The target was NADP-reducing hydrogenase subunit HndA from Blautia.

Target sequence: MDQKNKQEQLQEIFSFYQKQPGEQENYRSMLEELQEVYGFLSEEILEQAAEALHIKVTVLSCLVKYSSTLKLAPYQHKIVACTGERCGNKNGLYLLNKLKQELKIDKNGLSKDKKIFLSTQNCLKHCKTSPNIMIDGEIYAHMTEERIMEILKKLGE

Starting binder: SPERERAVRRFLRTLRVLRVMLLKNGNLRAAALADDAIRDLKRTRDLRPMGERLAEIMRFYEKPGERDEAIDENLEELERIIRAQ

All structures and binding effects described here were predicted by computation, not measured in a laboratory.

The first trial assessed leucine in place of the binder's Arg13 and alanine in place of its Val17; the variant was predicted to fall far short of the starting design. Both positions lay on the first helix. Arg13 had formed salt bridges to target Glu12 and Glu33 and rested against Ile13 and Phe16, while Val17 had met target Phe16 and Gln20. No reliable binding pose emerged, perhaps because charge and packing were removed together.

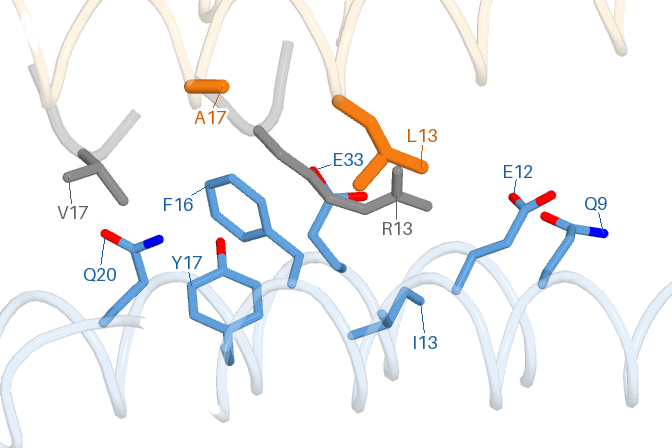
Leucine in place of Arg13 and alanine in place of Val17 near target Glu12, Phe16, Gln20 and Glu33, with old side chains gray, new ones orange and target residues blue. Throughout, dashed lines are the polar contacts of just the one model drawn; the text counts only contacts that most of the models share.

In this binder, lysine in place of Arg9 and tyrosine in place of Arg16 sharply reduced predicted binding. These first-helix arginines had paired with target Glu12 and Glu36, respectively. Lysine kept a charge with shorter reach and tyrosine carried none, but without a dependable pose neither could be singled out.

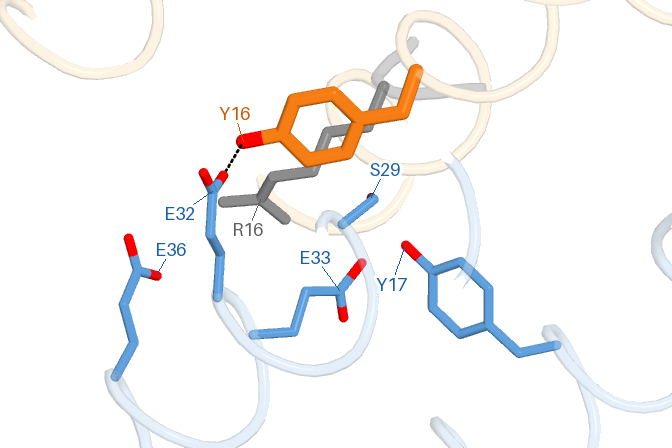
Tyrosine in place of Arg16 near target Ser29, Glu33 and Glu36.

With glutamine in place of Lys24 and glutamate in place of Lys42, the modelled interface was plausibly much less stable. Lys24 had bridged to target Glu23, and Lys42, on the second helix, to target Glu36. Neutralizing one charge and reversing the other probably suited this acidic surface poorly, and the complex could not be modelled with confidence.

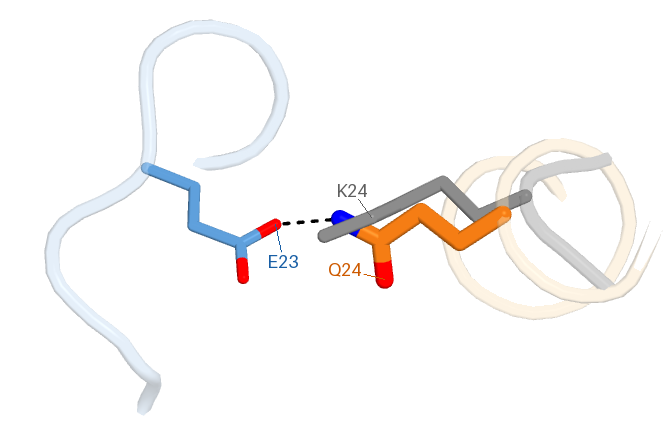
Glutamine in place of Lys24 near target Glu23.

Were the binder to take phenylalanine in place of Arg13 and tyrosine in place of Lys24, the predicted result would be a large loss of binding. Aromatic rings offered packing surface but could not replace the salt bridges to target Glu12, Glu33 and Glu23. The pose remained uncertain.

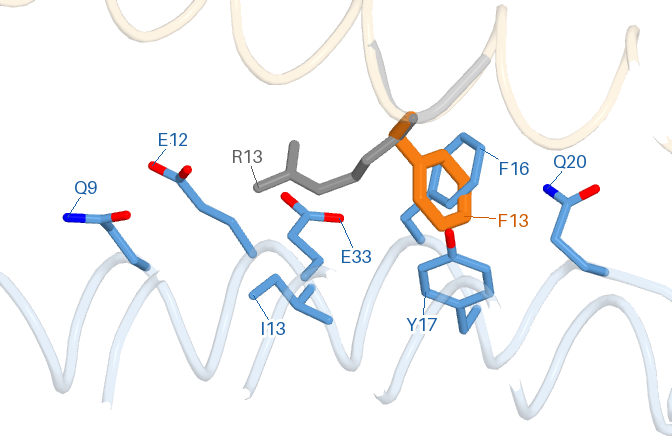
Phenylalanine in place of Arg13, laid onto the earlier pose, near target Glu12, Phe16 and Glu33.

The next trial assessed phenylalanine in place of Val17 and methionine in place of Lys24; the variant was predicted to trail the current lead badly. The ring may have crowded target Phe16 and Gln20, and methionine had no charge for target Glu23, though no trustworthy pose was available to confirm either idea.

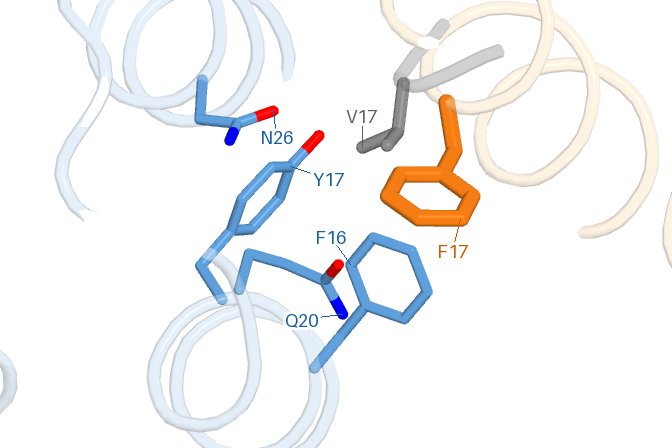
Phenylalanine in place of Val17 near target Phe16 and Gln20.

Valine in place of Arg19 and aspartate in place of Lys24 greatly weakened predicted binding. Arg19, on the first helix, had only grazed target Ser29 and Glu32, whereas aspartate put an acid where lysine had paired with target Glu23. Repulsion was a possible cause, but the binder found no convincing placement.

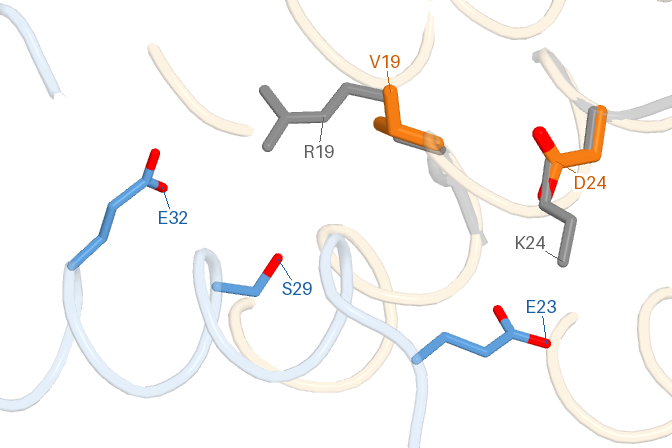
Valine in place of Arg19 and aspartate in place of Lys24, laid onto the earlier pose, near target Glu23, Ser29 and Glu32.

After glutamine in place of Arg13 and serine in place of Arg19, the computed interface was plausibly far less stable. Again no clear pose emerged. Glutamine could donate hydrogen bonds but could not form salt bridges with target Glu12 and Glu33, suggesting that polarity alone was insufficient, although Arg19's charge had gone too.

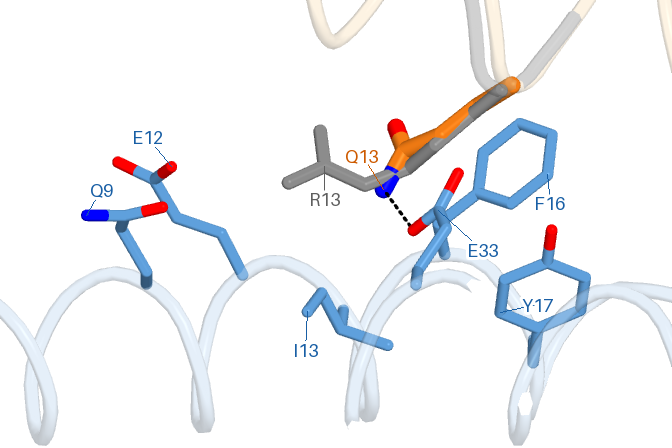
Glutamine in place of Arg13 near target Glu12, Phe16 and Glu33.

Were the binder to take glutamine in place of Met21 and valine in place of Ala70, the prediction would be an improvement in binding. Neither original residue had made steady contact with the target. Val70, on the fourth helix, now settled against Pro21 in a target loop, a natural partner for a small nonpolar group, and Gln21 brushed the same proline. Binder Thr14 also reached target Phe16, and binder Asn74 hydrogen-bonded to target Gln20. This variant became the current lead.

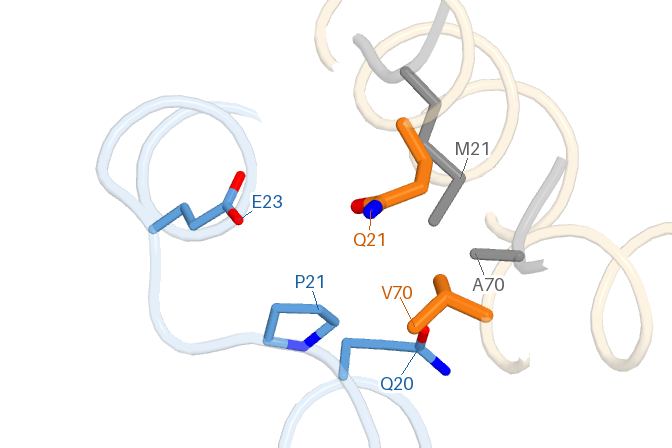
Valine in place of Ala70 and glutamine in place of Met21 near target Gln20, Pro21 and Glu23.

Leucine in place of Arg6 and glutamate in place of Thr14 were assessed next; the variant was predicted to underperform the current lead. On the first helix, Leu6 gave up a salt bridge to target Glu12, and Glu14 set a charge against the nonpolar target Phe16. Binder Arg10 and Arg13 picked up Glu12, but the hydrogen bond from binder Asn74 disappeared.

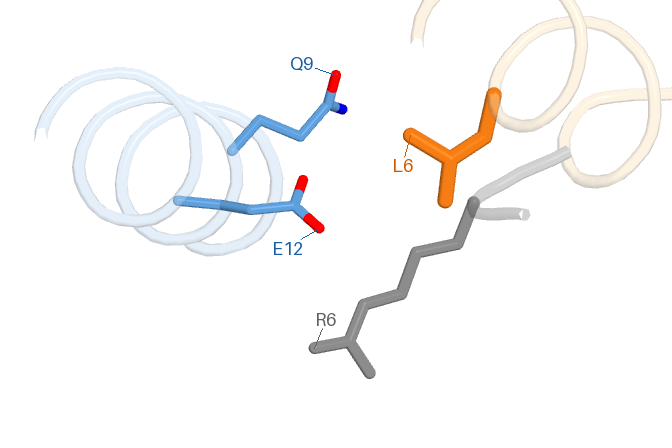
Leucine in place of Arg6 near target Gln9 and Glu12.

In this binder, lysine in place of Arg13 and phenylalanine in place of Gln21 left predicted binding about the same. Lys13 kept the salt bridge to target Glu33 and the packing on Ile13 and Phe16, losing Tyr17. Phe21 lay against target Pro21 and Glu23, and binder Arg16 and Lys42 gained salt bridges, but binder Thr14, Val70 and Asn74 lost their contacts. Gains and losses apparently cancelled, and the current lead stood.

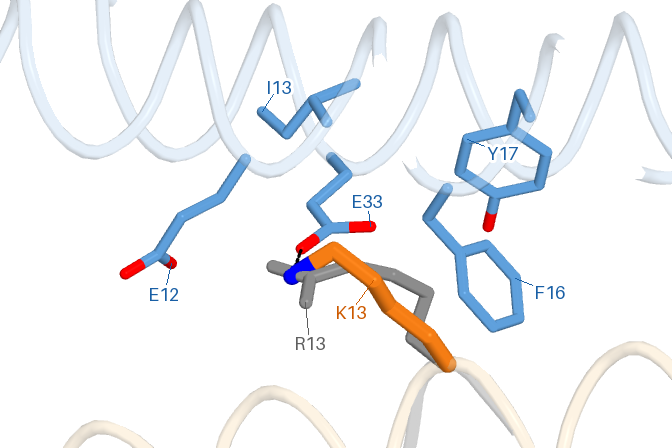
Lysine in place of Arg13 near target Ile13, Phe16, Tyr17 and Glu33.

With arginine in place of Leu23 and arginine in place of Glu77, the modelled interface was plausibly more stable. Both positions had lacked steady target contacts. Arg23, on the first helix, formed a salt bridge to target Glu25, while Arg77, on the fourth, lay against target Phe16. Binder Arg10 and Arg13 also gained bridges to target Glu12. The added positive charge probably complemented the acidic surface, and both swaps entered the current lead.

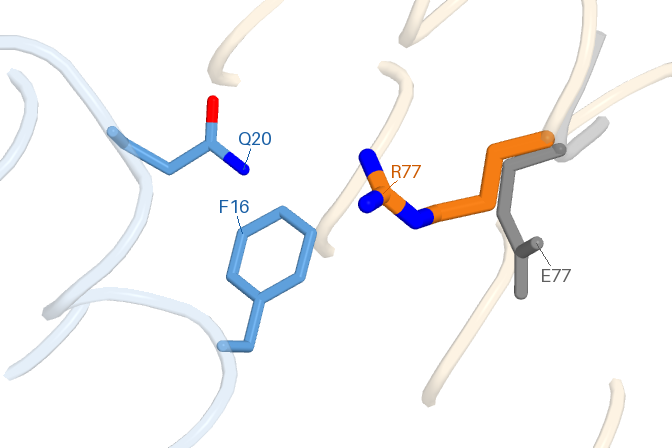
Arginine in place of Glu77 near target Phe16 and Gln20.

Were the binder to take serine in place of Arg6 and glutamate in place of Lys24, a loss of binding would be expected. Ser6 no longer reached target Glu12, and Glu24 turned the salt bridge with target Glu23 into a close approach of like charges. Binder Arg19 lost its bridge to target Glu25, and binder Val20 its packing on Glu23, consistent with repulsion from the loop.

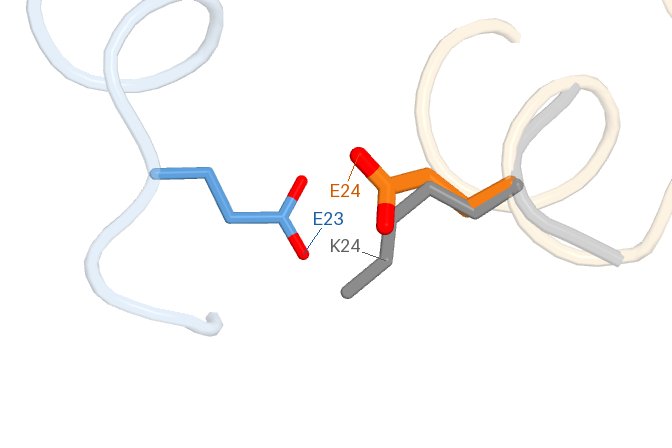
Glutamate in place of Lys24 near target Glu23.

Another trial assessed leucine in place of Thr14 and tryptophan in place of Arg16; the variant was predicted to perform far below the current lead. Thr14 had rested on target Phe16, while Arg16 had only skimmed target Ser29. Either bulkier side chain may have fitted poorly, but the lack of a credible pose left the cause open.

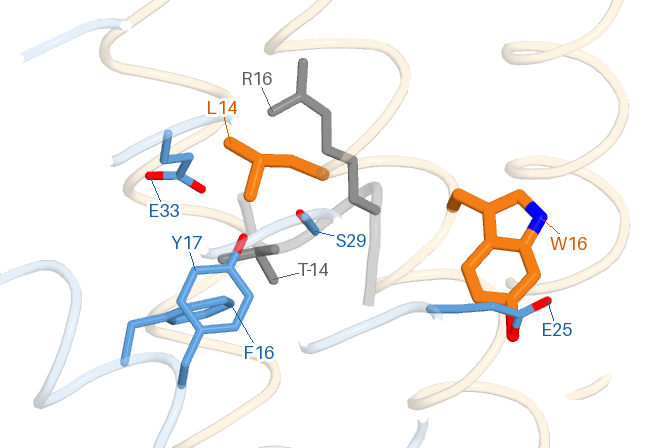
Tryptophan in place of Arg16 and leucine in place of Thr14 near target Phe16, Ser29 and Glu33.

Leucine in place of Arg16 and tryptophan in place of Val17 reduced predicted binding. Leu16 met target Glu32 and Glu33 with no charge to offer them, and Trp17 kept target Gln20 but lost Phe16. The binder shifted, possibly to accommodate the ring. Its Arg9 and Arg19 found new partners, but its Arg6 and Arg10 lost their bridges to target Glu12.

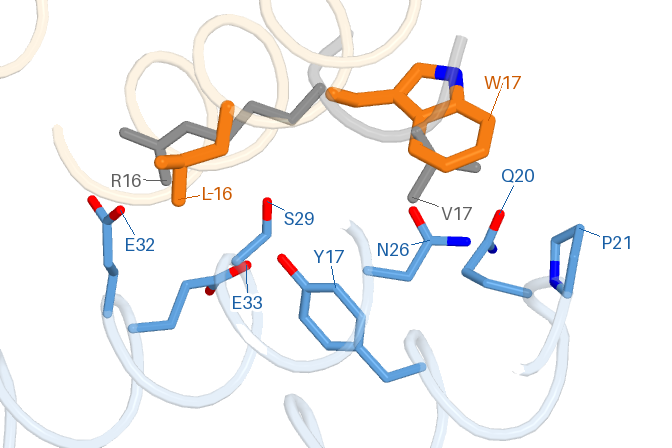
Tryptophan in place of Val17 and leucine in place of Arg16 near target Gln20, Glu32 and Glu33.

After valine in place of Thr14 and lysine in place of Arg16, the computed interface was plausibly more stable. Valine kept threonine's branched shape while presenting a methyl rather than a hydroxyl group, which probably suited its contact with target Phe16. Lys16 formed a salt bridge to target Glu32, where arginine had barely reached Ser29. Although binder Arg6 lost its bridge to target Glu12, this variant became the current lead.

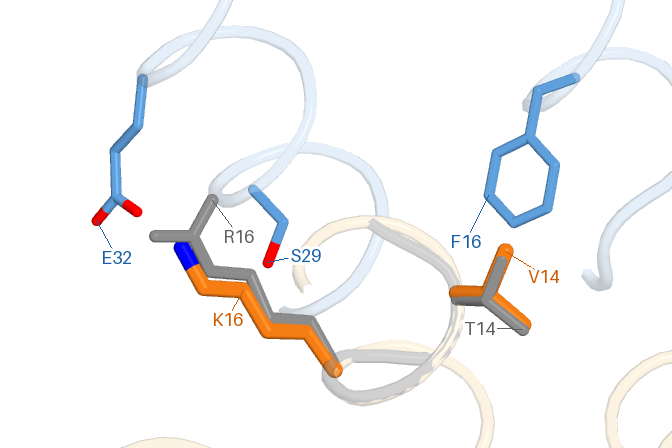
Lysine in place of Arg16 and valine in place of Thr14 near target Phe16, Ser29 and Glu32.

Were the binder to take serine in place of Arg19 and serine in place of Asn74, the predicted result would be a severe loss of binding. The short side chains forfeited the salt bridge to target Glu25 and the hydrogen bond to target Gln20, respectively, and Ser74 touched target Phe16 instead. The binder moved, and despite new salt bridges elsewhere, its Arg13 left target Glu12, Phe16 and Tyr17. The original pair may have helped fix its position.

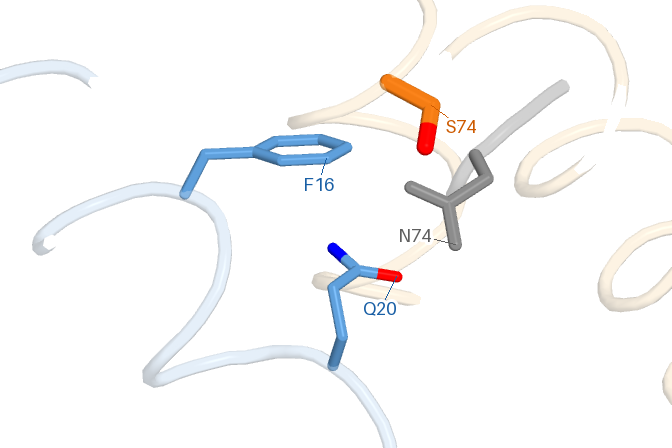
Serine in place of Asn74 near target Phe16 and Gln20.

The best design therefore carried Val14, Lys16, Gln21, Arg23, Val70 and Arg77. It was predicted to bind far better than the starting design, with a confidently modelled interface.

Final binder: SPERERAVRRFLRVLKVLRVQLRKNGNLRAAALADDAIRDLKRTRDLRPMGERLAEIMRFYEKPGERDEVIDENLERLERIIRAQ

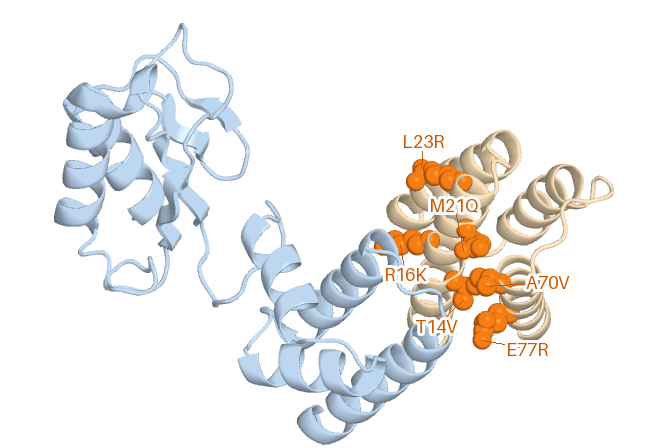
The whole final complex, with the target pale blue, the binder pale orange and side chains that differ from the start as orange spheres.

Because swaps came in pairs, individual contributions remained inferences. The predictions favored long, positive side chains along the binder's first helix: Arg10 and Arg13 for target Glu12, Arg13 also for Glu33, Lys16 for Glu32, Arg19 and Arg23 for Glu25, and Lys24 for Glu23. They also favored compact nonpolar groups, with binder Val14 and Val17 on target Phe16 and binder Val20 against target Glu23 and Glu25. From the fourth helix, Val70 covered target Pro21, Asn74 hydrogen-bonded to target Gln20, and Arg77 packed on target Phe16 despite the nearby like charge of target Lys19. The predictions disfavored variants with uncharged residues at binder positions 13, 16 or 19, neutral or acidic ones at 24, and aromatic bulk at 17.